The target is an SRPBCC family protein from Demequina, with the sequence: MTTNKHHHVIGIDAPPGKVYAYVADPSHLVAAMPASNKAHLVSVDRTDDGRVAGFSVEFKMLPGVKRTAVFTREEDVPGRRIVDHNSLGVVFDYGIAPEAGGATLTFDWDGPRMMKALDAAFSHSDRDLDAILEDYKRAIEATV

The starting design is a 63-residue minibinder: MTDKEMAKAFLKQFRKEAKKVKTDEDKEDLANFAALGIMFGSKGFKEYIEENASEEDLALIYA

The site spans helices, strands and loops of the target. Much of it is hydrophobic, including M33, F59, M61, F71, L88, F92 and M115, while S36, N37, R67 and R127 offer polar groups. All structures and outcomes described here come from computational prediction, and none has been checked by experiment. Swaps always refer to binder residues.

## Design 1: G41A+Y62I

The first swaps replace a loop glycine and a tyrosine in helix 4. Their original contacts are unknown, since the starting design cannot be placed reliably on the target. Predicted affinity after G41A+Y62I stands above that of the start, and this design becomes the current lead.

I62 rests against target V65, while A41 grazes target P34, N37, H124 and D128. Isoleucine may supply a compact hydrophobic contact and alanine may stiffen the loop, but their effects cannot be separated.

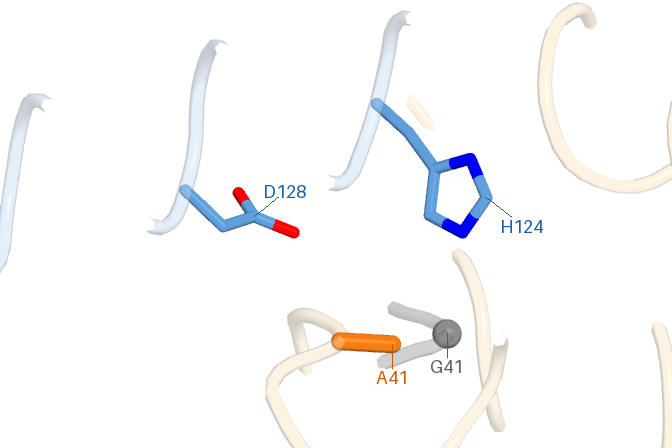
G41A beside target H124 and D128, with the old side chain in gray, the new one in orange and target residues in blue. These views use one predicted model apiece and draw its polar contacts as dashes; the discussion ignores those that don't recur across predictions.

## Design 2: A31S

In helix 2, A31 hydrogen-bonds through its backbone to target R67. What A31S does, in essence, is leave predicted binding as it was, so the lead is unchanged.

Serine keeps that bond and adds another to R67, while binder I61 loses contact with target L62. The gain and loss may cancel, or the new bond may be worth little in competition with water.

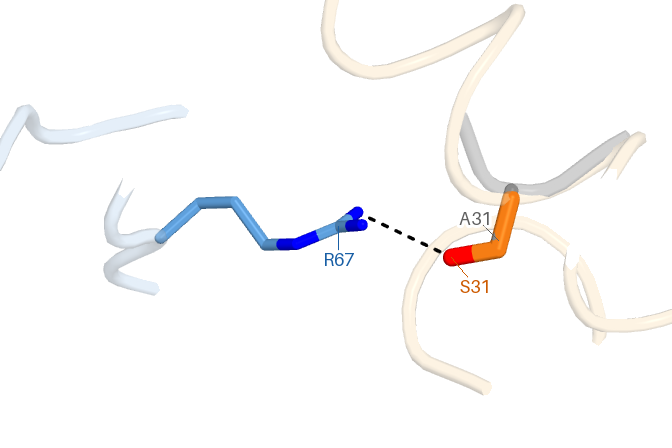
A31S beside target R67.

## Design 3: A31V+F40Y

Both swaps lie in helix 2, where A31 bonds to target R67 and F40 nestles among target L29, M33, F92, L129 and I132. In this mutant, predicted binding is greatly diminished, and the pair is discarded.

No reliable bound arrangement emerges. Tyrosine may bury a hydroxyl in hydrophobic surroundings, or branched valine may disturb the helix; either could be responsible.

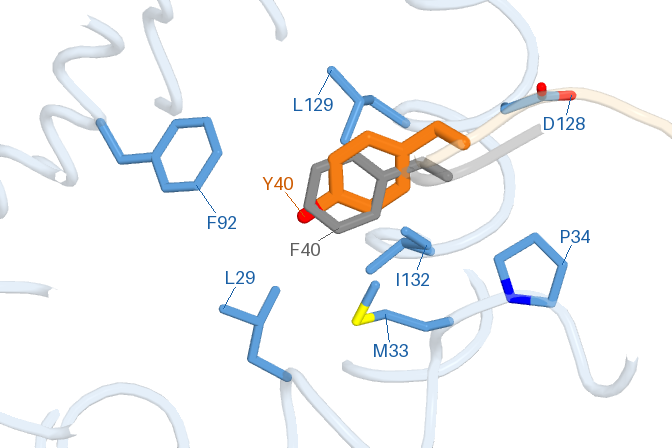
F40Y among target L29, M33, F92, L129 and I132.

## Design 4: M6F+K46F

M6, in helix 1, lies against target H124 and R127. K46, in helix 3, hydrogen-bonds to target N37 and to the target backbone at S36 and K60. Computed affinity after M6F+K46F falls far below that of the current lead, which stays in place.

The binder can no longer be positioned with confidence. Phenylalanine cannot donate lysine's hydrogen bonds, a plausible cause, although the ring at position 6 may also contribute.

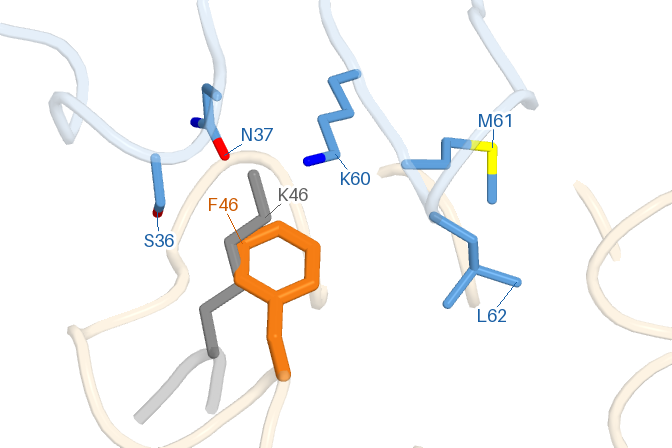
K46F with target S36, N37 and K60.

## Design 5: K43G

K43, in helix 3, leans on target S36. Replacing it with glycine leaves modelled binding essentially where it was, and the swap is not kept.

G43 has no persistent target contact, and binder M6 parts from target R127. Neither lost contact appears to be essential.

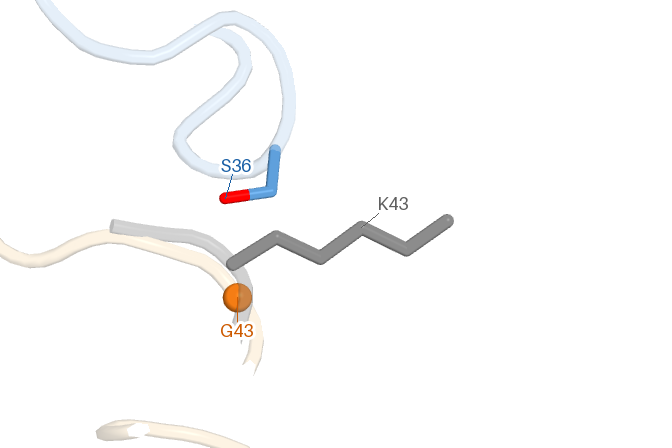
K43G next to target S36.

## Design 6: M39V

M39 reaches from helix 2 to target M33, F59 and F71, and its backbone hydrogen-bonds to target N37. The M39V mutant shows diminished predicted binding, so methionine stays.

The resulting complex is too uncertain to yield contacts. Valine is also hydrophobic, but it is short and branches near the backbone, so it probably cannot fill the space that methionine reaches.

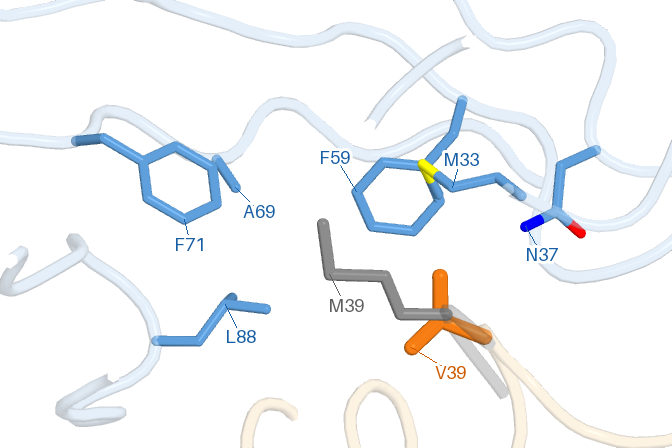
M39V with target M33, N37, F59 and F71.

## Design 7: F40G

This swap removes the helix 2 ring that contacts target L29, M33, F92, L129 and I132. Expected affinity after F40G stands below that of the current lead, and F40 is retained.

The binder finds no dependable placement. Glycine presumably leaves the hydrophobic pocket empty, and its flexibility may also loosen the helix.

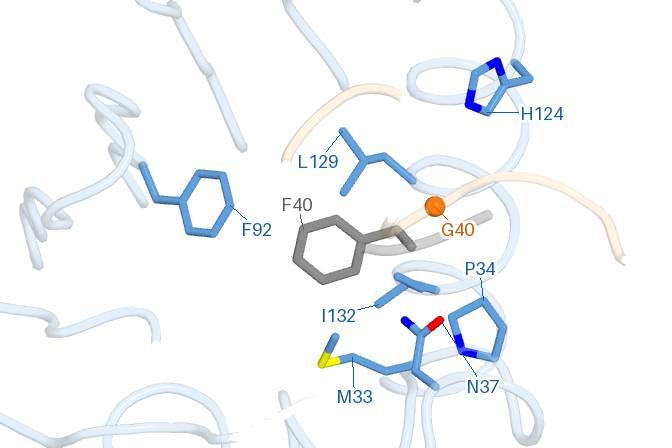
F40G with target M33, F92, L129 and I132.

## Design 8: M1P+L36A

M1, at the binder's N-terminus, only brushes target R127, while L36 in helix 2 presses against target V90, M115 and F122. What M1P+L36A does is boost predicted binding, and both swaps join the current lead.

P1 makes a backbone hydrogen bond to target R127, A36 meets target P112, and binder M39 now also reaches target V57. A smaller residue at 36 may let helix 2 settle more favorably, though the proline could equally matter.

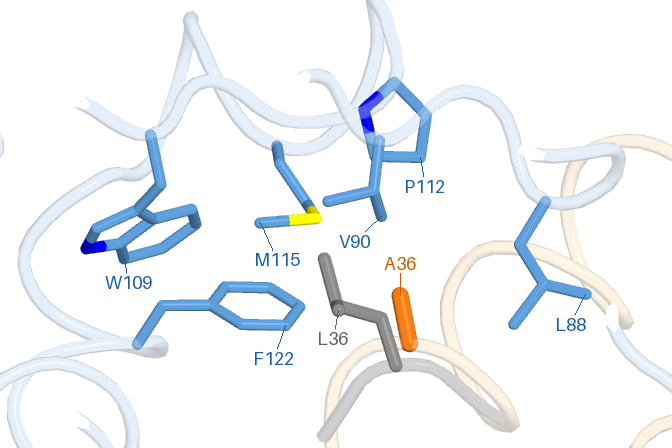
L36A with target V90, P112, M115 and F122.

## Design 9: A35Q+E50Y

A35, in helix 2, sits against target M61, R67 and L88; E50, in helix 3, touches target L62 and P63. In the double mutant, computed binding is roughly preserved, and the lead stands.

Both new side chains keep the same partners. Binder A31 and N32 lose their hydrogen bonds to target R67, and M39 loses target V57, but binder I62 gains packing and a backbone hydrogen bond with R67. These rearrangements may offset one another.

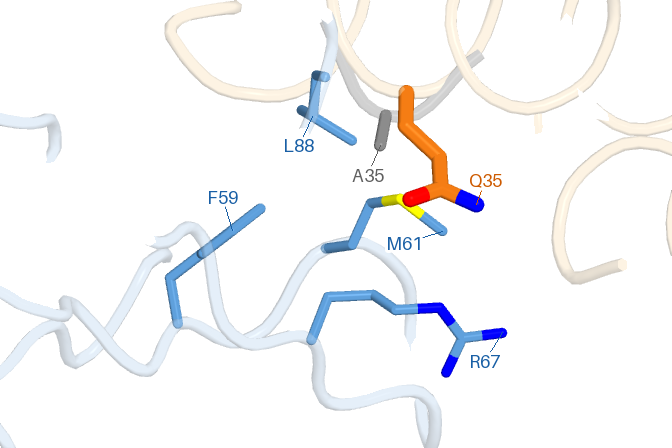
A35Q with target F59, M61, R67 and L88.

## Design 10: A35I+A36L

Adjacent alanines in helix 2 are enlarged: A35, which contacts target M61, R67 and L88, and A36, which contacts target P112. Predicted affinity after A35I+A36L lies far below that of the current lead, and both alanines remain.

I35 keeps its predecessor's neighbors, and L36 returns to target V90, M115 and F122. Target R67 trades its hydrogen bonds with binder A31 and N32 for one with binder I62, and M39 loses target V57. Design 9 tolerates similar shifts, so they do not explain the drop. Crowding by the bulkier pair is one possibility.

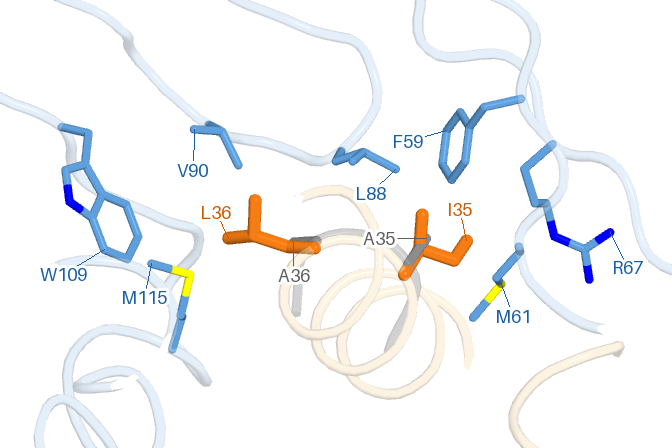
A35I+A36L with target M61, R67, L88, V90 and M115.

## Design 11: N32D+E50K

N32, in helix 2, hydrogen-bonds to target R67 and touches target L88, while E50 lies against target L62 and P63. The effect of N32D+E50K is to reduce modelled binding, and neither swap is adopted.

D32 forms a salt bridge with R67 and still touches L88, but K50 retains only P63. Binder M39 loses target V57, and K46 loses its bond to the backbone of target S36. These losses may outweigh the salt bridge, which must also repay the cost of stripping water from charged groups.

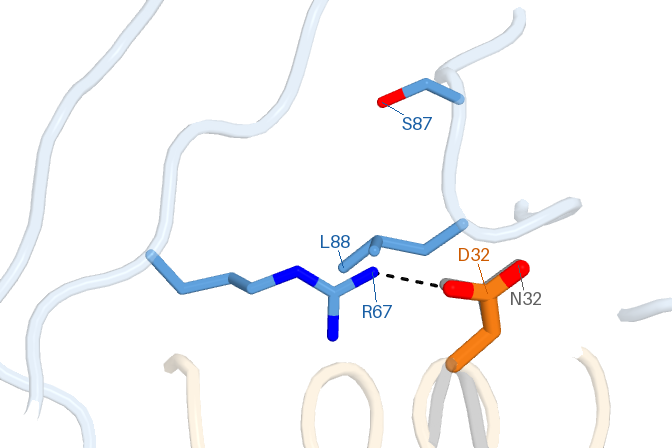
N32D with target R67, S87 and L88.

## Design 12: Q13E+K46R

Q13, in helix 1, contacts target L118 and A121; K46 bonds to target N37 and the backbone of target S36 and K60. This mutant's predicted binding is about preserved, leaving the lead as it is.

E13 keeps the same partners. R46 lies against target S36 and N37, bonding to N37 and the backbone of target K60 and M61. Arginine seems able to take over as a hydrogen-bond donor, though its closeness to the positive K60 may limit any benefit.

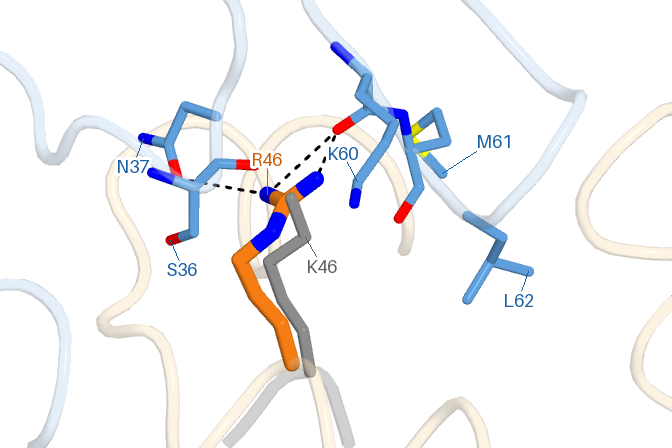
K46R with target S36, N37, K60 and M61.

## Design 13: A36V+S42Y

A36 touches target P112, and S42, in the loop after helix 2, skims target S36 and D128. Computed affinity after A36V+S42Y stands far below that of the current lead, so the pair is dropped.

V36 contacts target L88, V90, P112 and M115, whereas Y42 only grazes D128. In helix 1, binder M6, F10 and Q13 lose target R127, H124 and A121, respectively. Added bulk at either position may shift the binder, gaining local contacts at the expense of distant ones.

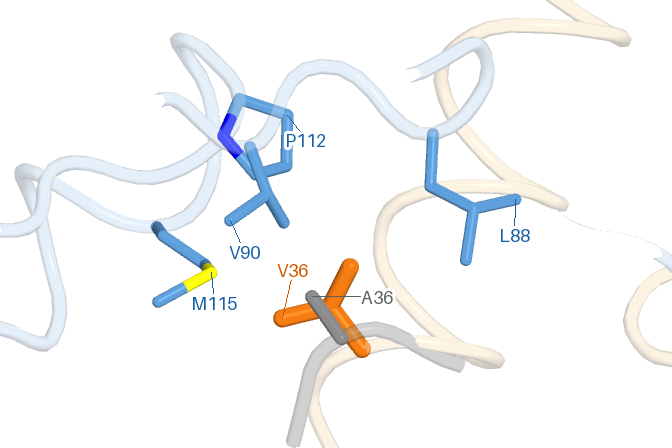
A36V among target L88, V90, P112 and M115.

## Design 14: G37V

G37, within helix 2, makes a backbone hydrogen bond to target H124. What G37V does is strengthen predicted binding, and it is carried into the current lead.

Valine rests on target M115, and binder A9 gains target F122. The H124 bond disappears, as do the salt bridge from binder D3 to target R127 and the contacts of binder M6 with R127 and F10 with F122. This lone swap earns the credit, probably because hydrophobic packing where there was no side chain outweighs those losses.

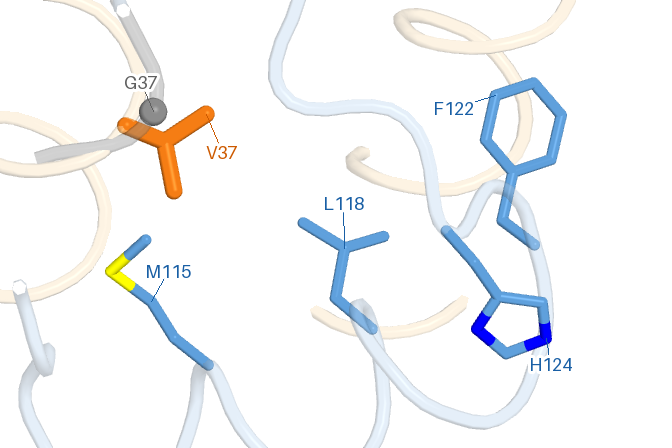
G37V with target M115, L118, F122 and H124.

## Design 15: D3S+D29R

D3, in helix 1, now has no lasting target contact, and D29, in helix 2, scarcely reaches target M114. With both replaced, expected binding is largely preserved, and the lead does not change.

S3 brushes target D126 and R29 brushes M114, while binder A9 loses target F122 and F40 loses target I132. Charge seems to matter little at these peripheral positions.

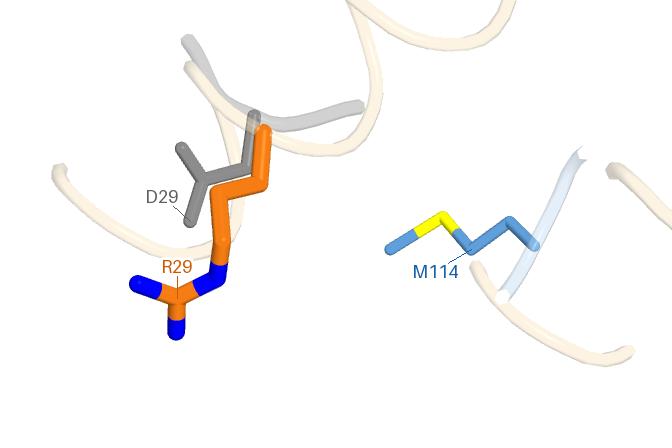
D29R near target M114.

## Design 16: A35G

This swap removes the helix 2 methyl group facing target M61, R67 and L88. Modelled affinity after A35G is about level with that of the current lead, which keeps alanine.

Glycine makes only glancing contact with those residues and target F59, while binder P1 picks up target H124. Side-chain packing at position 35 appears dispensable.

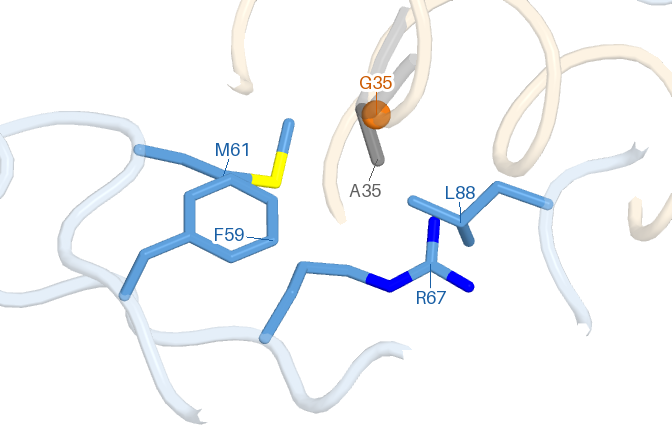
A35G with target F59, M61, R67 and L88.

## Design 17: Q13W+M39H

Q13 now just grazes target M114 and A117. M39 is surrounded by target M33, V57, F59, A69 and F71, with its backbone bonded to target N37. Together, Q13W+M39H sharply reduce predicted binding and are set aside.

No trustworthy complex is obtained. Polar histidine probably suits this hydrophobic pocket poorly, consistent with the position's sensitivity in design 6, but the bulky tryptophan may share the blame.

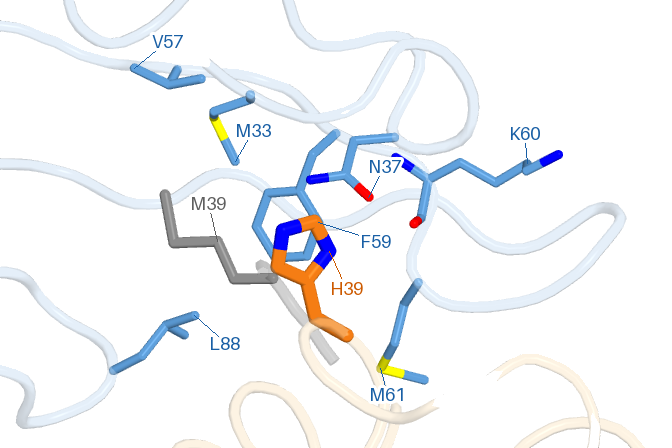
M39H with target M33, N37, V57 and F59.

## Design 18: E25K+I38M

In helix 2, E25 makes no consistent contact with the target, and I38 lies against target M61. In this mutant, computed binding is more or less preserved, and neither swap is kept.

K25 remains uninvolved, while M38 touches target M61 and L62. That extra reach may be offset as binder F40 loses target L129 and K46 loses its bond to the backbone of target S36.

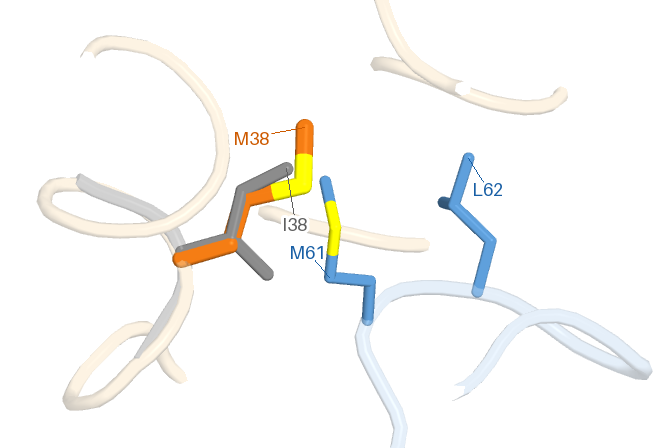
I38M beside target M61 and L62.

## What the target asks of a binder

The best design overall is design 14, which carries M1P+L36A+G37V+G41A+Y62I. It has a confidently modelled interface and is predicted to bind far better than the start.

Its sequence is: PTDKEMAKAFLKQFRKEAKKVKTDEDKEDLANFAAAVIMFASKGFKEYIEENASEEDLALIIA

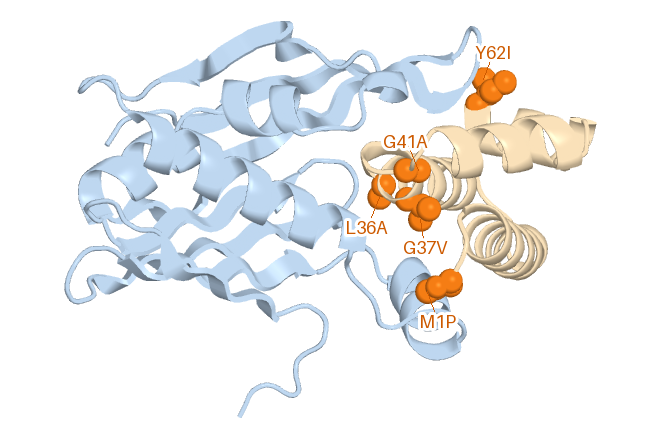
The final complex, with the target in pale blue, the binder in pale orange and side chains that differ from the start as orange spheres.

The predictions favor an interface built on the binder's helix 2. Position 39 calls for a long, flexible hydrophobic side chain, with methionine reaching target M33, V57, F59, A69 and F71. Position 40 calls for a large nonpolar one, with phenylalanine meeting target L29, M33, F92, L129 and I132. Beside these anchors, valine is preferred to glycine at 37, against target M115. Alanine is favored at 36, although that evidence comes only from paired swaps, while 35 accepts glycine, alanine or, in one pairing, glutamine.

Around this core, the models favor a hydrogen-bond donor at binder position 46, lysine or arginine, directed at target N37 and nearby backbone. Binder A31 and N32 engage target R67, and binder I62 covers target V65. Positions 3, 25, 29 and 43 appear tolerant.

The predictions argue most directly against shrinking M39 or F40. Less certainly, since the swaps come in pairs, they disfavor polar groups at those anchors, an aromatic ring at 46 and extra bulk at 36 or 42. An added contact or salt bridge is no guarantee of tighter predicted binding, because the rest of the interface can shift in response.